Mutating a nanobody against a putative Ferrovum pre-16S rRNA nuclease

Target, the putative nuclease (possibly one domain of it): MPEGTLLAFDYGLRFTGIAIGELALRTARPLETIETKNYSECLNLANMIVREWDPVLLVVGLPLDKEGNEQPLTEACRQFARDLESLTSIKSVLIDERYTSLEADLRMKERGLKVKDRMLTQHAEAAAIILQSYMESDVHE

Starting nanobody: QVQLQESGGGLVQAGGSLRLSCAASGSSFGFFRMGWYRQAPGKQREFVAISLRKNTLYAGSVKGRFTISRDNAKNTVYLQMNSLEPEDTAVYYCNVSQDGVNYWGQGTQVTVSA

The two are predicted to dock like this:
């Protein structure tokens, strides 16, 4: 069973959700939601968080429509994954994040969060779902 | 429930200094990230400084003039603001995160006169 800390990212233009997990335990939890006004700030903050946790793998959500077609944010997420891998020297992988928003809201309701708090944490919960999906899949190396 | 108490804002002349502090309560054992954002009238809220466990990050516009520090025993974060300029005028917000949830203070006004 591979071991190590994983970080996952739900990249967005203003908000980026971050989750953390342990591969041997197959568990993921929300870690952060960062708010930045530009790409460079987002990338710098993400890099610092990566260095704090020293993960073995980065997982980046890839937004696609229901039919699997690309959306405007899709290429930005690919670029984010490439740039973060370059800055950190830690491999990044892309994971299809269709349907993560509904599941994130359901998980936050299960935690007893108020509607206001769920709106503030939705991105980190989406990242946790992305990470859990990776850990439960057969795409491991 | 996390609660934040900010203090230290005020009016200062350009070139002056202020020190902001923010005490966080409602969590037993500290926060991964504590930091400061600011919002000037008519502008989007922006990042100022963030402290993680060992590392800090500053916005380019404040690097070298502002210093963030934290006292983990008191769950308190500080922002020392030196060489203040009129463009630093804004409401400054304390921000902490816990388990993916962001918590924000009510804000403290900093006004820098020419």
């Amino acid at each position: 069973m591979p071991e190590g800390t994983l970080l996952a990212f739900d990249y967005g233009l203003r908000f980026t959700g971050i989750a953390i997990g342990e591969l041997a335990l197959r568990t993921a939890r929300p870690l952060e939601t960062i708010e930045t006004k530009n790409y460079s700030e987002c990338l710098n903050l993400a890099n610092m968080i990566v260095r704090e946790w020293d993960p073995v793998l980065l997982v980046v959500g890839l937004p696609l429509d229901k039919e699997g077609n690309e959306q405007p944010l899709t290429e930005a997420c690919r670029q984010f994954a490439r740039d973060l891998e370059s800055l950190t020297s830690i491999k990044s992988v892309l994971i299809d994040e269709r349907y993560t928003s509904l599941e994130a809201d359901l998980r936050m309701k299960e935690r007893g969060l108020k509607v206001k708090d769920r709106m503030l944490t939705q991105h980190a919960e989406a990242a946790a779902i992305i990470l859990q999906s990776y850990m439960e899949s057969d795409v491991h190396e | 429930q996390v609660q934040l108490q900010e203090s230290g804002g005020g009016l200062v002349q350009a070139g002056g200094s202020l020190r902001l502090s923010c005490a966080a309560s409602g969590s037993s054992f500290g926060f991964f990230r504590m930091g400061w954002y600011r919002q000037a009238p008519g502008k989007q809220r922006e990042f100022v400084a963030i402290s993680l466990r060992k590392n800090t990050l500053y916005a380019g516009s404040v690097k070298g003039r502002f210093t963030i520090s934290r006292d983990n025993a008191k769950n308190t974060v500080y922002l020392q603001m030196n060489s203040l300029e009129p463009e630093d005028t804004a409401v400054y917000y304390c921000n902490v995160s816990q388990d993916g949830v962001n918590y924000w203070g009510q804000g403290t006004q900093v006004t820098v006169s020419a």

The site combines a target strand, R29 to E35, with a helix bearing the nonpolar L45, M48 and I49 and ending near E52 and W53. Numbering is sequential along each chain, not an antibody scheme. All structures and binding outcomes here are computed estimates, and none has been measured. Mutations are always in the nanobody, and each candidate is made from and compared with the current lead, initially the starting sequence.

1. R53K changes a CDR2 arginine that hydrogen-bonds to the backbone of target E52. The prediction is essentially unchanged, and the lead stays. K53 bonds to E52 through its own backbone and neighboring K54 gains a bond, while the D99 salt bridge to target R29 disappears. Arginine itself seems dispensable here.

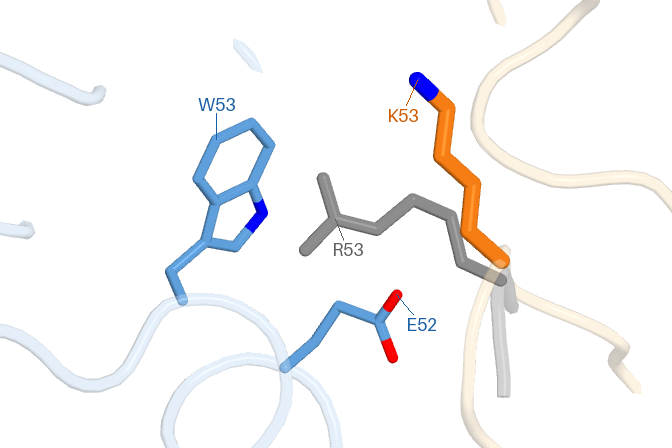
R53K beside target E52 and W53, with the old side chain gray, the new one orange and target residues blue. Only one of the repeated predictions is pictured each time, with dashes for its possible hydrogen bonds; the text goes by what most predictions agree on, which may be fewer bonds.

2. R33M/N102Q alters CDR1's R33, which forms a salt bridge with target E32, and CDR3's N102, which bonds to the target T33 backbone. The candidate comes out far behind in the prediction, with no reliable placement on the target. Methionine cannot pair with an acid, and the longer glutamine may shift its amide, but the two effects cannot be separated.

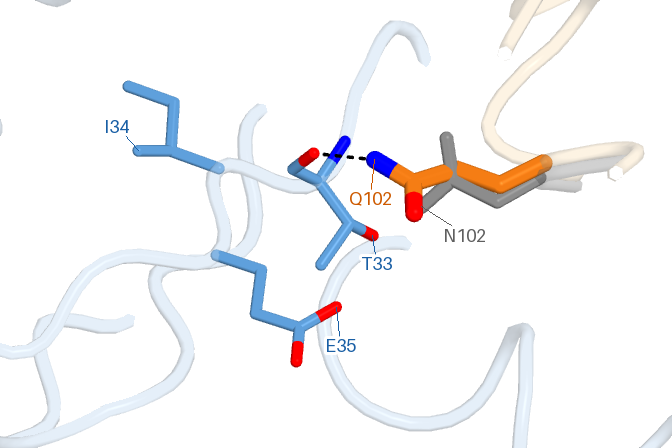
N102Q with target T33, I34 and E35.

3. L52F/G100S replaces a CDR2 leucine lying against target M48, I49 and E52, and a CDR3 glycine bonded backbone to backbone with target L31. The predicted effect is strongly negative. No dependable binding mode emerges. Both mutations add bulk, so either could crowd the interface.

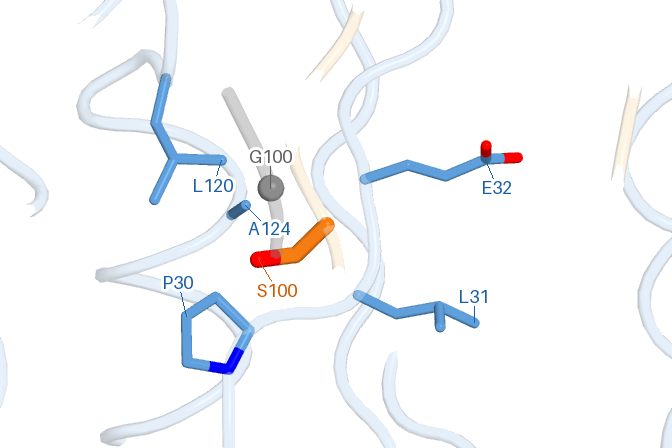
G100S with target P30, L31, E32, L120 and A124.

4. G100I changes only that glycine, the backbone partner of target L31. In the prediction it falls far behind, and the model cannot settle on a complex. A branched side chain probably obstructs the close approach of the two backbones, or disfavors a loop shape that glycine allows.

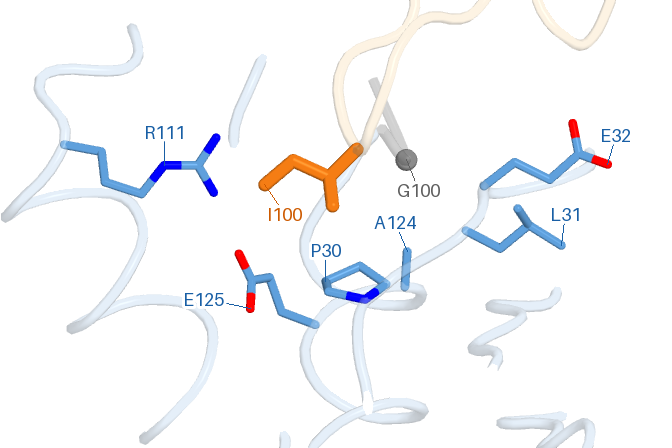
G100I with target P30, L31, E32, R111, A124 and E125.

5. I50V shortens a CDR2 residue resting on target L45. The predicted effect is neutral, so the lead is kept. Valine still reaches L45, although framework E46 loses its salt bridge to target K37. The extra methyl group of isoleucine apparently contributes little.

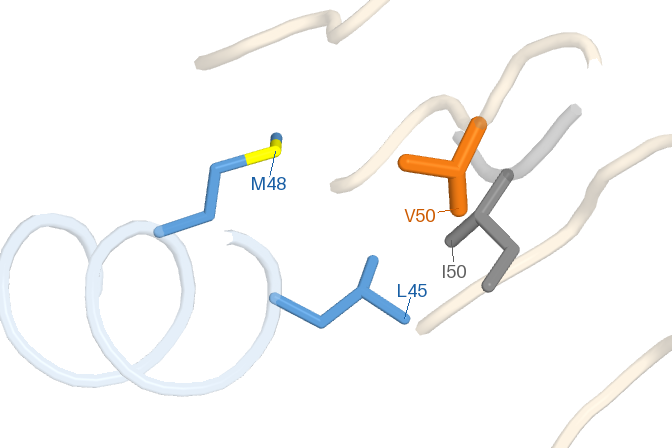
I50V with target L45 and M48.

6. S97F replaces a CDR3 serine that hydrogen-bonds to target E32. The predicted effect is negative and large, leaving no trustworthy pose. Phenylalanine removes the hydroxyl and puts a large nonpolar ring by a carboxylate, and either change could be costly.

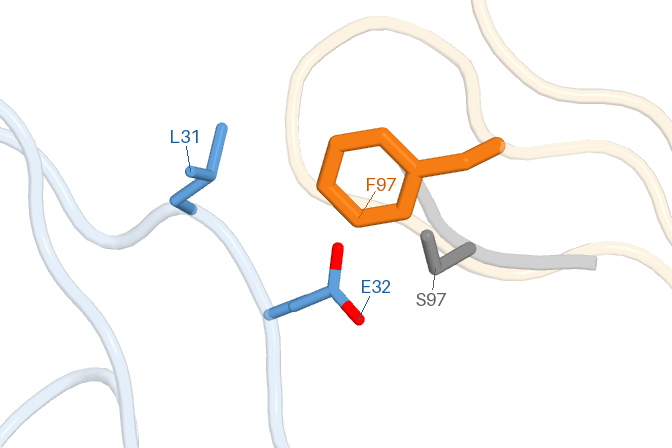
S97F with target L31 and E32.

7. L57F/S97D changes the same serine along with a CDR2 leucine that covers target N44, L45 and M48. This pair comes out well behind in the prediction and cannot be placed with confidence. Aspartate would plausibly repel target E32, but the ring at 57 may also fit poorly.

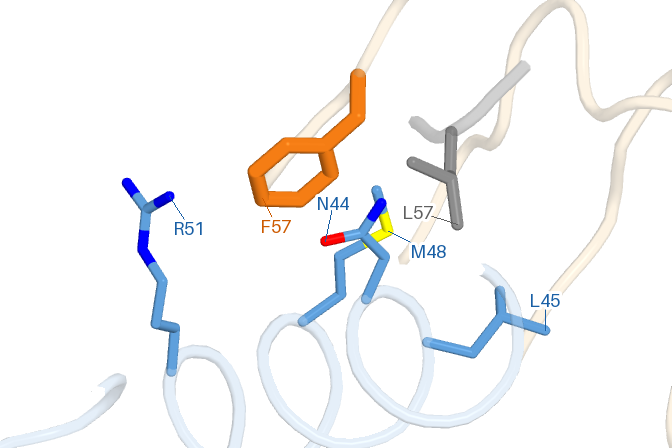
L57F with target N44, L45, M48 and R51.

8. F32Q/L52G removes two hydrophobic side chains: CDR1's F32, which lies against target E32, E52 and W53, and L52, which meets target M48, I49 and E52. The candidate comes out ahead in the prediction and becomes the current lead. Q32 only grazes target L31, E32 and W53, and G52 makes faint contact with M48 and E52. Binder K54 and N55 also lose hydrogen bonds to target E52. These thinner contacts do not explain the gain, and neither mutation can be credited alone.

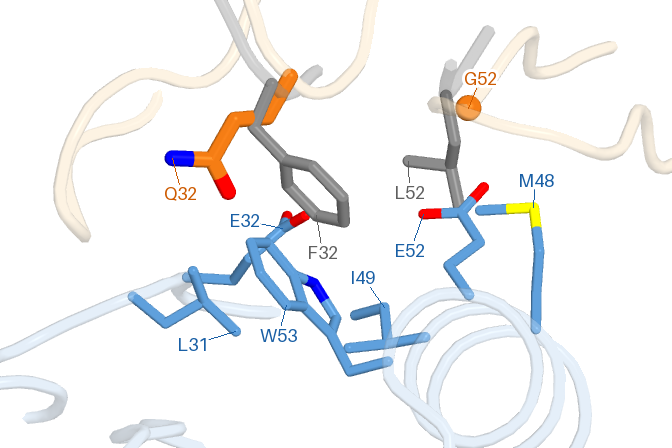
F32Q/L52G with target L31, E32, M48, I49, E52 and W53.

9. G100D alters the glycine whose backbone now bonds to both L31 and T33 of the target. The predicted effect is severely negative, with no convincing complex. Charge near target E32 may hurt, but since nonpolar isoleucine also fares badly, limited room or backbone geometry is the simpler inference.

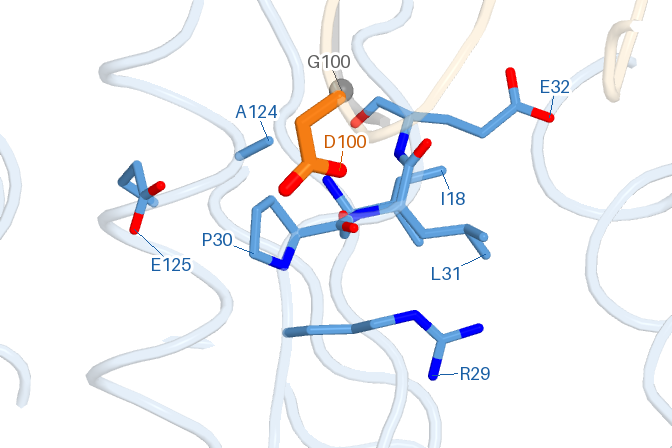
G100D laid onto the earlier design's pose, with target I18, R29, P30, L31, E32, A124 and E125.

10. R33N/L57V shortens R33, which pairs with target E32 and bonds to the T33 backbone, and L57, which rests on target N44 and L45. The prediction puts it far behind the current lead, and its position on the target is uncertain. Both candidates lacking R33 fare badly, consistent with an important salt bridge, though each carries a second mutation.

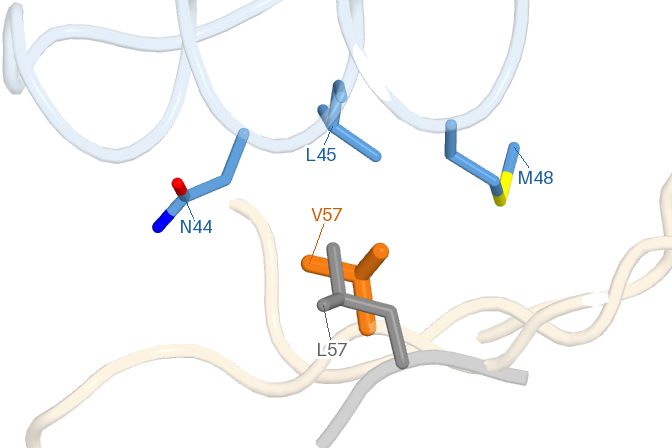
L57V with target N44, L45 and M48.

11. Q32Y replaces the glutamine that brushes target L31, E32 and W53. The predicted effect is positive, and this becomes the current lead. Tyrosine packs against all three and hydrogen-bonds to E32. Binder K54 and N55 regain backbone bonds to target E52, and K54 adds a salt bridge to target D54. A ring with a polar tip seems suited to this partly nonpolar, partly acidic patch.

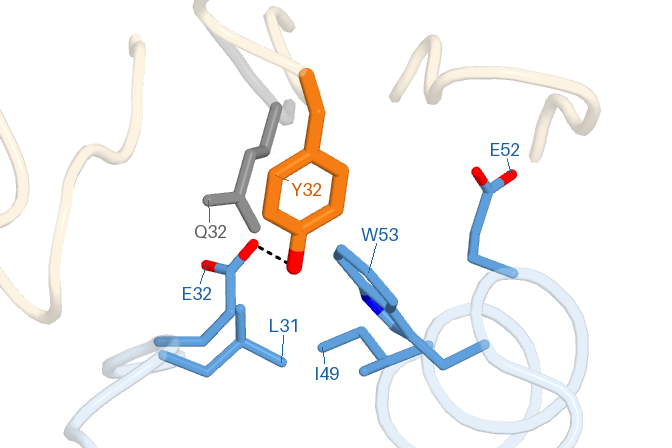
Q32Y with target L31, E32, I49, E52 and W53.

12. Y32F removes the hydroxyl from the tyrosine that contacts target L31 and W53 and bonds to E32. It comes out behind in the prediction, so tyrosine stays. Phenylalanine only skims W53, and binder N55 loses its bonds to target E52. The hydroxyl probably helps seat the ring.

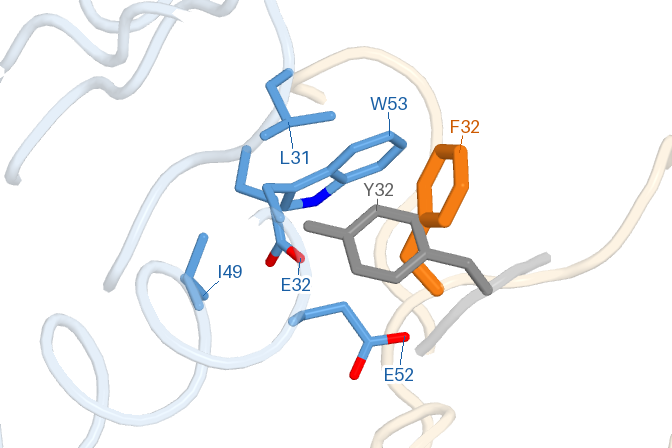
Y32F with target L31, E32, I49, E52 and W53.

13. I50V is tried on the current lead, where I50 touches target M48. The two come out level in the prediction, and the lead is unchanged. Valine keeps the M48 contact, while binder N55 loses one bond to target E52. Again, the methyl group seems to matter little.

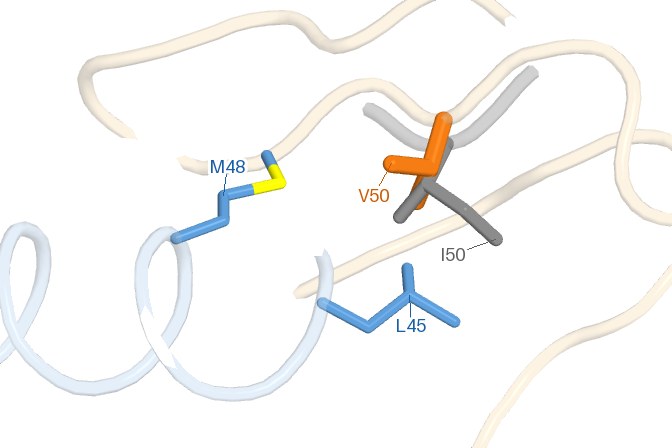
I50V with target L45 and M48.

14. Y32F/N102Q changes the tyrosine bonded to target E32 and the asparagine bonded to the target T33 backbone. Here the predicted effect is strongly negative. F32 has no consistent contact. Q102 keeps its bond and packs against T33, but binder G100 loses its T33 bond and N55 its bonds to target E52. The drop exceeds that for Y32F alone, suggesting that the longer amide adds a cost, perhaps by displacing CDR3.

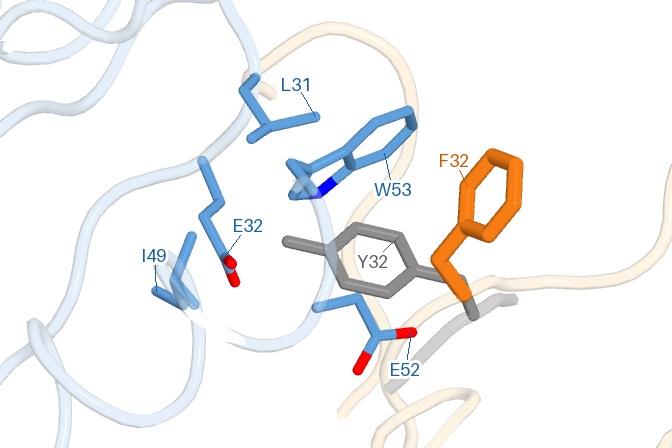
Y32F, from the double mutant, with target L31, E32, I49, E52 and W53.

15. I50W exchanges the isoleucine on target M48 for tryptophan. The prediction places it ahead, making it the current lead. The indole spans target E32, I34, L45, M48 and I49. Binder S97 and K54 gain bonds to the backbones of target L31 and E52 respectively, while Y32 and R33 give up some packing on E32. Tryptophan likely fills space between strand and helix that neither isoleucine nor valine can cover.

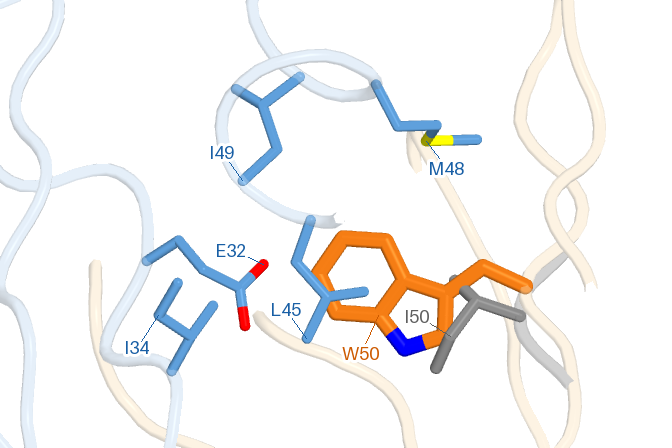
I50W with target E32, I34, L45, M48 and I49.

The best design is candidate 15, which carries F32Y/I50W/L52G. It comes out far ahead of the start in the prediction, with a confidently modelled interface.

Final nanobody: QVQLQESGGGLVQAGGSLRLSCAASGSSFGFYRMGWYRQAPGKQREFVAWSGRKNTLYAGSVKGRFTISRDNAKNTVYLQMNSLEPEDTAVYYCNVSQDGVNYWGQGTQVTVSA

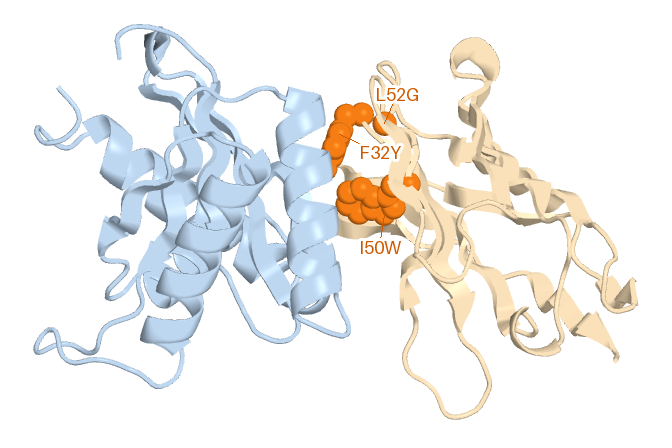
The final complex, with the target pale blue, the nanobody pale orange and side chains that differ from the start as orange spheres.

Against this target, the predictions favor a large aromatic at binder position 50, bridging the strand and the nonpolar helix face, with L57 retained alongside. Around target E32 they favor complementary polar partners: tyrosine at 32, a small hydroxyl at 97 and probably arginine at 33. They favor glycine at 100 against the target strand, and asparagine over glutamine at 102. Binder residues 53 to 55 hold target E52 largely through backbone bonds, and framework R45 and E46, never mutated, pair with target E35 and K37. Glycine at 52 is compatible with this arrangement, though its own benefit is unproven. The changes to avoid, by these predictions, are a side chain at 100, bulk or probably negative charge at 97, and loss of the Y32 hydroxyl.